Biochemist: The target is a bacterial protein of the carboxymuconolactone decarboxylase family, possibly a single domain of it, and the binder is a 77-residue minibinder.

Target sequence: MEKKITETKRLLHYTDKSIKEIAVVAALTAMGTATPQLKVHINAALNVGLTPEEISEIMILMSLYAGFPASLNGTFALKEVLEQRGSKK

Starting design: SPDALAAFLYSRRINQQEFLRELANIPNLDQRREAIEMALDIARRARERTSDPQIKAQLRDTMVQLARQLREVNRLD

The predicted pose of the binder on its target:
Amino acid sequence: MEKKITETKRLLHYTDKSIKEIAVVAALTAMGTATPQLKVHINAALNVGLTPEEISEIMILMSLYAGFPASLNGTFALKEVLEQRGSKK
Amino acid sequence: SPDALAAFLYSRRINQQEFLRELANIPNLDQRREAIEMALDIARRARERTSDPQIKAQLRDTMVQLARQLREVNRLD
Repeated sequence: MEKKITETKRLLHYTDKSIKEIAVVAALTAMGTATPQLKVHINAALNVGLTPEEISEIMILMSLYAGFPASLNGTFALKEVLEQRGSKK
Repeated sequence: SPDALAAFLYSRRINQQEFLRELANIPNLDQRREAIEMALDIARRARERTSDPQIKAQLRDTMVQLARQLREVNRLD
């Protein structure tokens, strides 16, 4: 699933590392049973240049393909990672 | 409680009726409201992103049911 990213944008802007992290985040979100590992890979996706908005689009896609529980779990995981990255609490 | 939210999020096989039931079973009203509001946003955004009329109608029904739950949370507050 290309998530509405154009063929040209996808080919020009994505590294092998970022493509792998997209796939891992999608797989772990759909599985729904490995939230600590999902958070690790959300962090890794951010570190290799994916934006929060791009990761959120993965979670929206999961509502269509994996169901609302998986999508909601992934969306909370993203929120928690962003909070931890934005805070030294 | 974080435990109740974690149990809700753990089940990846819950159909829509069970999903809505698990949301209603979150004991902390603030956490329940947050989960419902997030599910509404997800449903709205999913509906914008699909062109299939049957999926759009299913998402609209999900949003109606989530809105009912949000009103119940507000009544209990």

How does the starting design sit on the target?

Structural biologist: Every structure and binding outcome here is a computed estimate, and none has been measured. The binder lays its second helix across a helical face of the target. From that helix, M38 and I42 cover a largely hydrophobic patch including target I60, F68, L72 and F76. On either side, binder E34 forms a salt bridge with target K79, and binder R45 and R49 pair with target E57. The first and third helices add F19 and L59, both against target F68.

Biochemist: Binder A35, in the second helix, rests against target F76. Should I expect A35G to boost binding?

Structural biologist: No, expect a decline, so the starting design stays. Glycine only grazes target L72 and F76. Removing the side chain probably costs some packing and makes the helix more flexible.

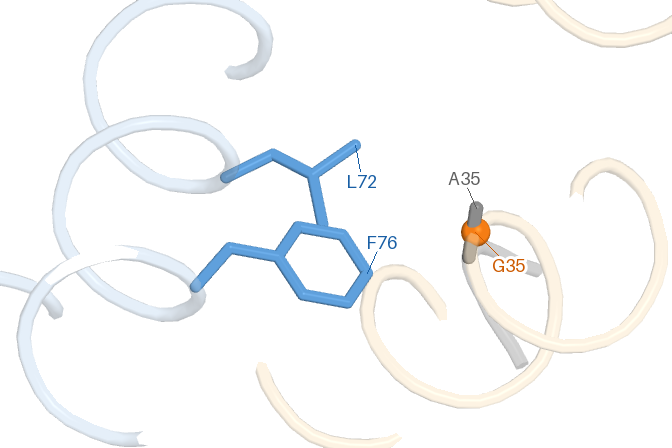
Binder mutation A35G beside target L72 and F76, with the old side chain in gray, the new residue in orange and the target's residues in blue. These views use one predicted model apiece and draw its polar contacts as dashes; only those that persist from model to model count as bonds in the text.

Biochemist: Binder T62, in the third helix, hardly reaches target F68. Could T62H give the binder a tighter hold?

Structural biologist: Yes, a tighter hold is predicted, and this becomes the best design so far. Histidine packs against target F68, probably because its ring reaches farther and offers a flat surface. In the first helix, binder R12 also gains contact with target L64, and binder N15 hydrogen-bonds to the backbone of target F68.

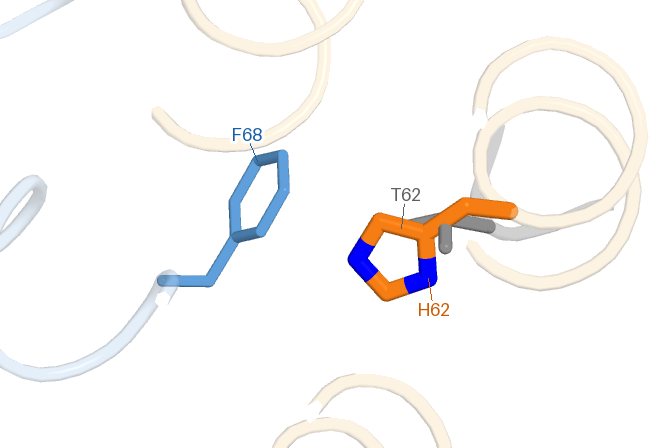
Binder mutation T62H beside target F68.

Biochemist: Binder N15 now has that hydrogen bond, while binder A35 only brushes target L72 and F76. Is binding lower or higher after N15S and A35S together?

Structural biologist: Higher, by prediction, and both mutations are carried forward. Binder S15 has no stable contact with the target, S35 brushes the same residues as before, and binder Q16 loses its packing against target F68. These contacts don't explain the gain, and neither mutation can be credited alone.

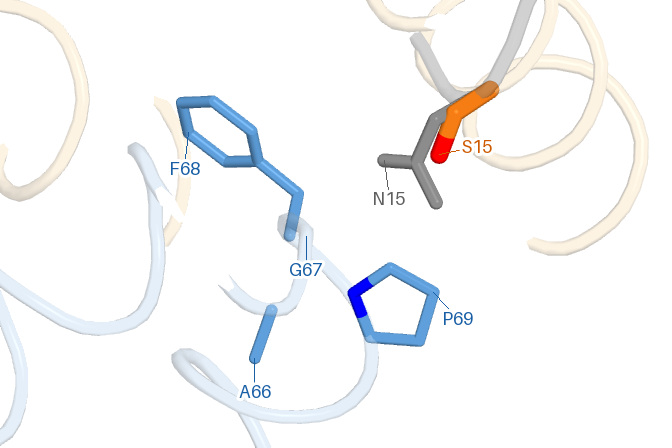
Binder mutation N15S near target A66, G67, F68 and P69.

Biochemist: Binder I42, in the second helix, nestles among target I60, F68, S71, L72 and T75. Is I42L an upgrade over the best design so far?

Structural biologist: No, it's a predicted downgrade, so isoleucine stays. Leucine keeps target I60, S71 and L72 but loses F68 and T75, although binder R49 gains contact with target I60. The two side chains are the same size, so the patch seems to prefer isoleucine's shape, branched close to the backbone.

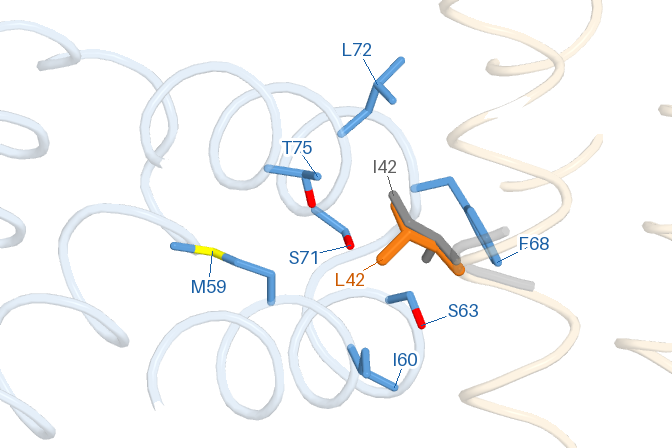
Binder mutation I42L among target I60, F68, S71, L72 and T75.

Biochemist: Binder F19, in the first helix, lies against target F68, P69 and L72. How would you describe the impact of F19N?

Structural biologist: Negligible, according to the prediction, and it isn't kept. Asparagine retains target F68 and P69 but loses L72, and binder I42 loses target S71. New contacts may compensate: binder S15 hydrogen-bonds to the backbone of target F68, and binder E18 and E22 settle against target P69.

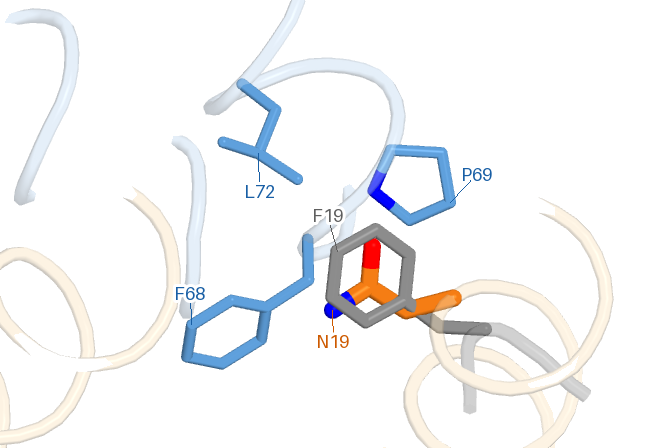
Binder mutation F19N beside target F68, P69 and L72.

Biochemist: F19Y changes that same ring over target F68, P69 and L72. My colleague thinks this variant binds more poorly than the best design so far. Is that true?

Structural biologist: Yes, it is predicted to bind far more poorly, so F19 stays. Tyrosine touches the same residues, while binder S35 gains target F76 and binder R49 shifts its packing from target E57 to I60. Since the smaller, polar asparagine is tolerated, the trouble may be finding room for the added hydroxyl, though the contacts don't establish that.

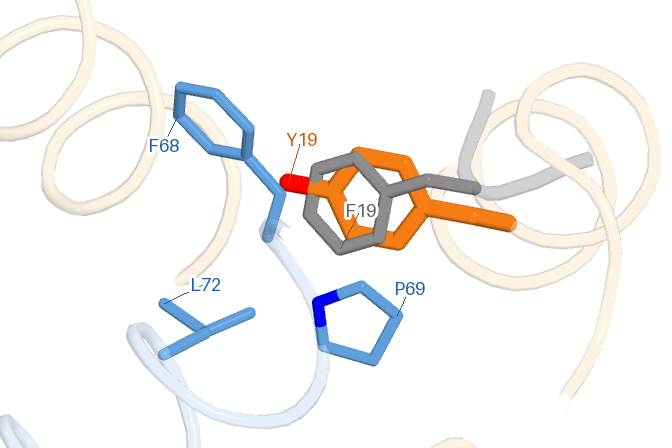
Binder mutation F19Y beside target F68, P69 and L72.

Biochemist: Binder E34, in the second helix, leans on target F76 and forms a salt bridge with target K79. Should I expect E34Q to boost binding?

Structural biologist: No, expect essentially no change, and E34 is retained. Glutamine loses the salt bridge but still meets target F76. That suggests the charge contributes little, as is common for salt bridges exposed to water.

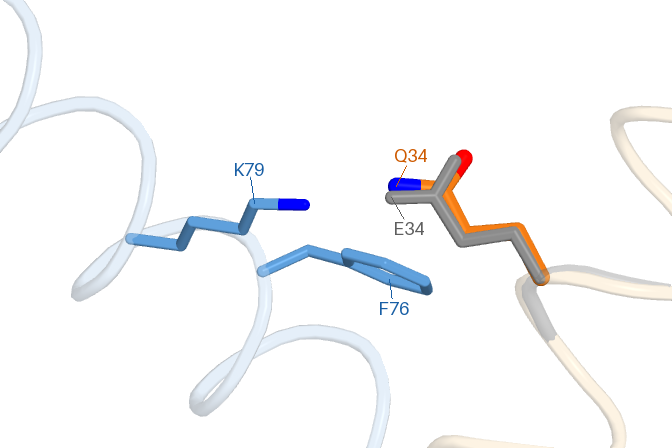
Binder mutation E34Q beside target F76 and K79.

Biochemist: Farther along that helix, binder A46 makes only glancing contact with target I60, S63 and L64. Could A46L tighten the hold?

Structural biologist: Yes, the modelled hold is tighter, making this the best design so far. Leucine packs against all of those residues, although binder I42 loses target S71. The larger hydrophobic side chain probably fills space that alanine leaves open.

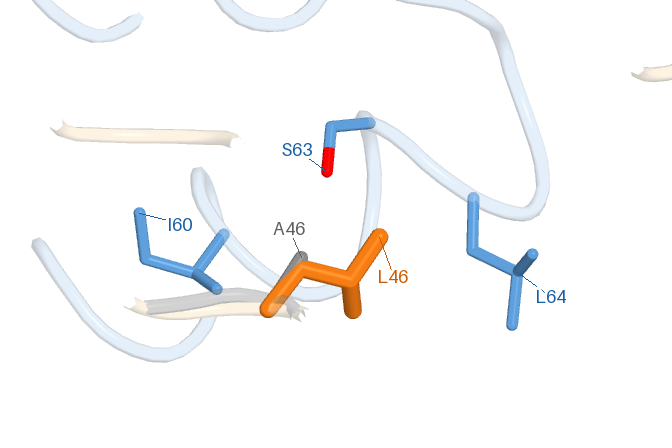
Binder mutation A46L beside target I60, S63 and L64.

Biochemist: With L46 in place, binder I42 contacts target I60, F68 and L72. Is binding lower or higher after I42L in this setting?

Structural biologist: Far lower in the prediction, so I42 stays. Leucine trades target F68 for S71, and binder R12 gains a hydrogen bond to the backbone of target S63. Both I42L variants lose the contact between this position and target F68, which makes that loss a likely cause.

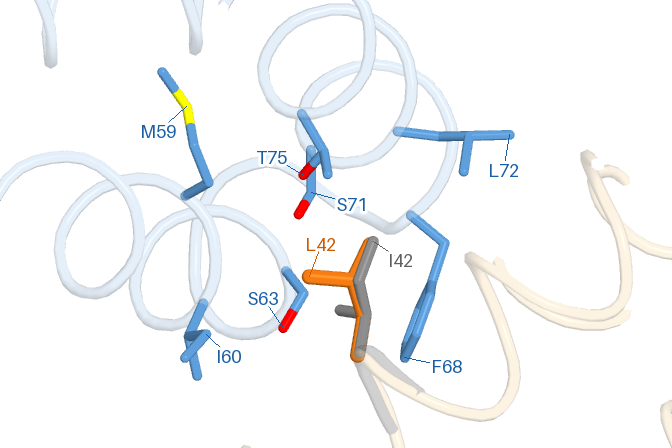
Binder mutation I42L, in the design carrying L46, among target I60, F68, S71 and L72.

Biochemist: Binder E22, in the first helix, just skims target P69. Is E22M an upgrade?

Structural biologist: No, it's a large computed downgrade and is dropped. Methionine also just skims target P69, while binder I42 regains target S71 and binder F8 loses target Y65. The first helix may shift, but the contacts at the mutated position don't explain so large a drop.

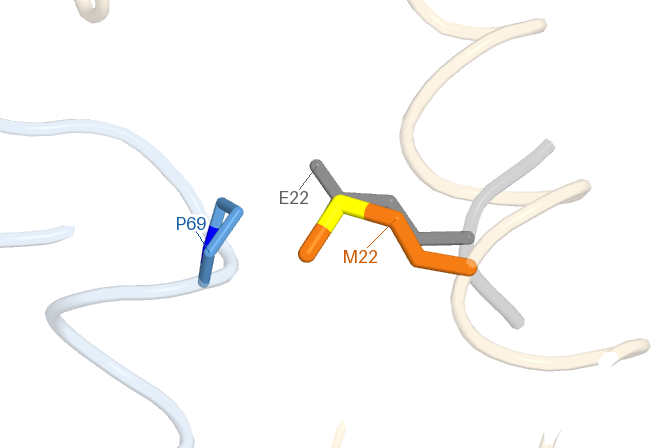
Binder mutation E22M beside target P69.

Biochemist: Binder R12, also in the first helix, lies against target L64 and hydrogen-bonds to its backbone. What impact would R12K have?

Structural biologist: A strongly negative one is predicted, so arginine stays. Lysine keeps the hydrogen bond but loses the packing. Again binder F8 loses target Y65 and binder I42 gains target S71. Positive charge alone seems insufficient, and arginine's longer reach and flat end probably fit better against target L64.

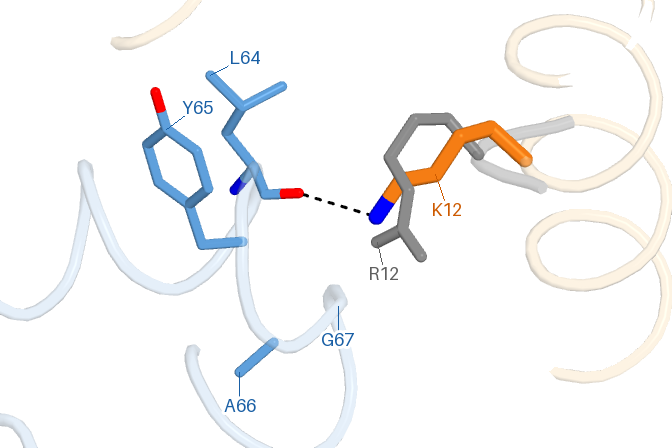
Binder mutation R12K near target L64, Y65, A66 and G67.

Biochemist: Binder R49, in the second helix, lies along target E57 and forms a salt bridge with it. My colleague expects R49N to bind more poorly than the best design so far. What is your opinion?

Structural biologist: The prediction agrees, by a wide margin, and R49 is kept. Asparagine scarcely reaches target E57. It is shorter and neutral, so the likely cost is losing the salt bridge and the packing together.

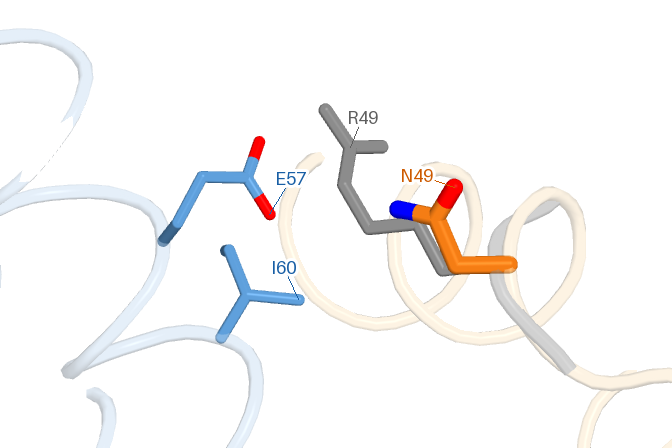
Binder mutation R49N beside target E57 and I60.

Biochemist: Binder H62, in the third helix, sits against target F68. Should I expect a boost from H62L?

Structural biologist: No, expect a decline, so histidine remains. Leucine still contacts target F68, but binder F8 loses target Y65 and binder R49 loses its packing with target E57. Histidine fares better than both threonine and leucine, perhaps because a flat ring suits this spot better than plain bulk.

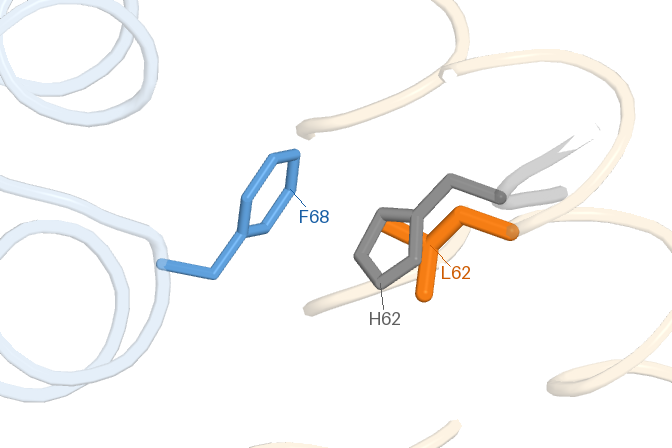
Binder mutation H62L beside target F68.

Biochemist: Binder E18 in the first helix and Q31 in the second have no lasting contact with the target. Could E18Q with Q31R give a tighter hold?

Structural biologist: No, the predicted hold stays similar, and neither is adopted. Binder Q18 remains out of steady contact, while R31 reaches target F76. Either that contact adds little or the mutations offset each other.

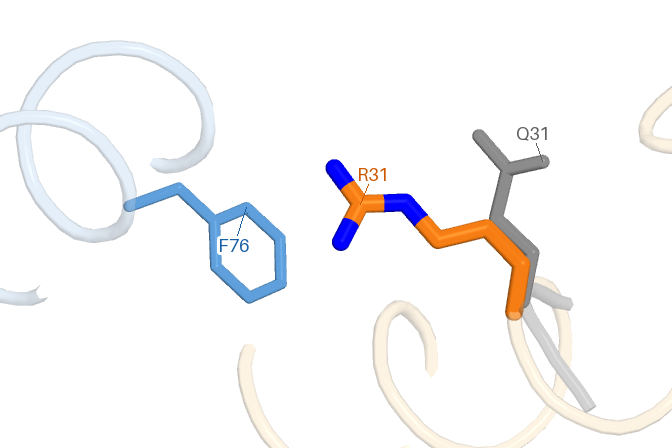
Binder mutation Q31R beside target F76.

Biochemist: Back at binder E34, which touches target F76 and pairs with target K79, is binding lower or higher after E34Y?

Structural biologist: It is computed to be far lower, and E34 stays. The variant can't be placed reliably on the target, so there are no new contacts to interpret. Because glutamine is tolerated, the bulky ring is a likelier culprit than the lost charge.

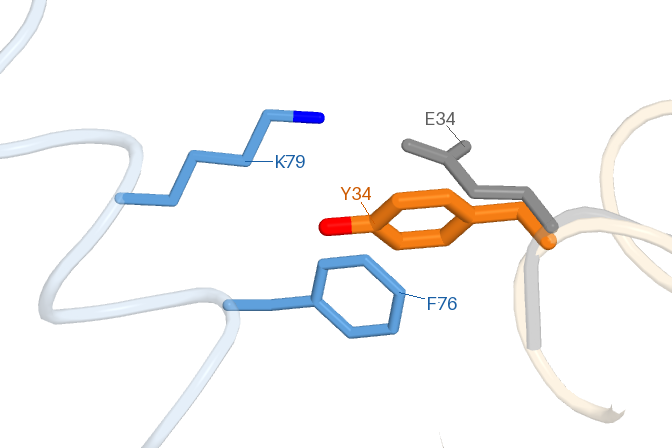
Binder mutation E34Y, laid onto the earlier design's pose, beside target F76 and K79.

Biochemist: Binder L46, in the second helix, covers target I60, S63 and L64. Is L46V an upgrade?

Structural biologist: No, it's a steep predicted downgrade, so leucine stays. Valine keeps only target L64, and binder F8 loses its contact with that residue. Like alanine, valine is probably too short to span the patch, and it is also less suited to a helix than leucine.

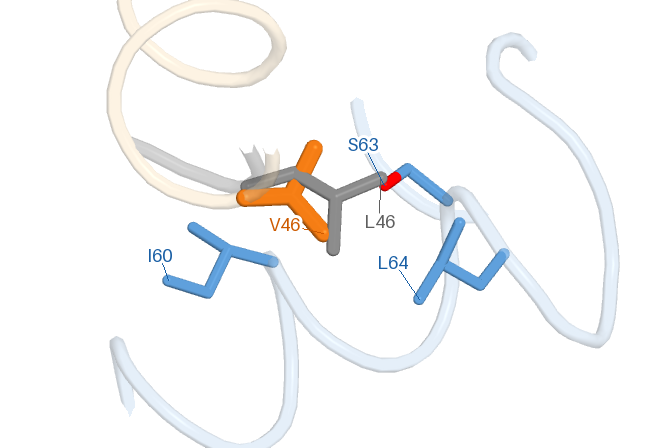
Binder mutation L46V beside target I60, S63 and L64.

Biochemist: Which design comes out best overall?

Structural biologist: The one carrying N15S, A35S, A46L and T62H. It is predicted to bind far better than the starting design, and its interface is modelled with confidence.

Final design: SPDALAAFLYSRRISQQEFLRELANIPNLDQRRESIEMALDIARRLRERTSDPQIKAQLRDHMVQLARQLREVNRLD

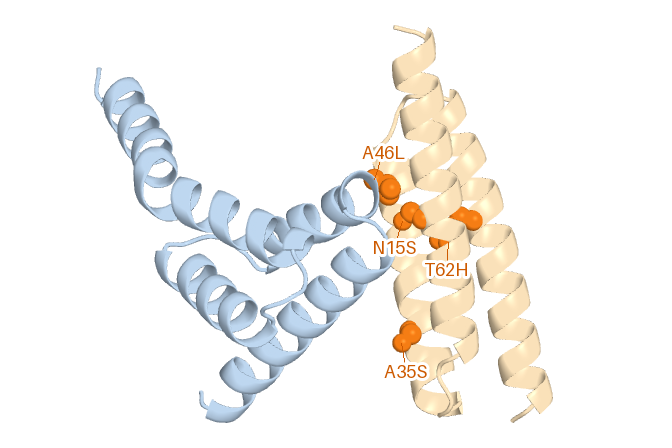
The whole final complex, with the target in pale blue, the binder in pale orange and the side chains that differ from the start as orange spheres.

Biochemist: So what does this target want from a binder?

Structural biologist: The predictions favor closely fitted packing around target F68, supplied by binder F19, I42, A43, L59 and H62, with binder M38 covering target L72, T75 and F76. Among the residues tried, they prefer isoleucine's branching at binder position 42, histidine's ring at 62, and leucine's reach at 46, toward target I60, S63 and L64. Serines at binder positions 15 and 35 are favored as a pair, for unclear reasons.

Around that core, they favor arginine at binder position 12, against target L64, and at 49, against target E57. The salt bridge to target K79 appears dispensable, and binder position 19 tolerates asparagine. In the binder, they argue against tyrosine at 19 or 34, methionine at 22, glycine at 35 and shorter side chains at 46 or 49. Even I42L and R12K, which look conservative, weaken predicted binding, so this surface seems to want particular shapes as well as suitable chemistry.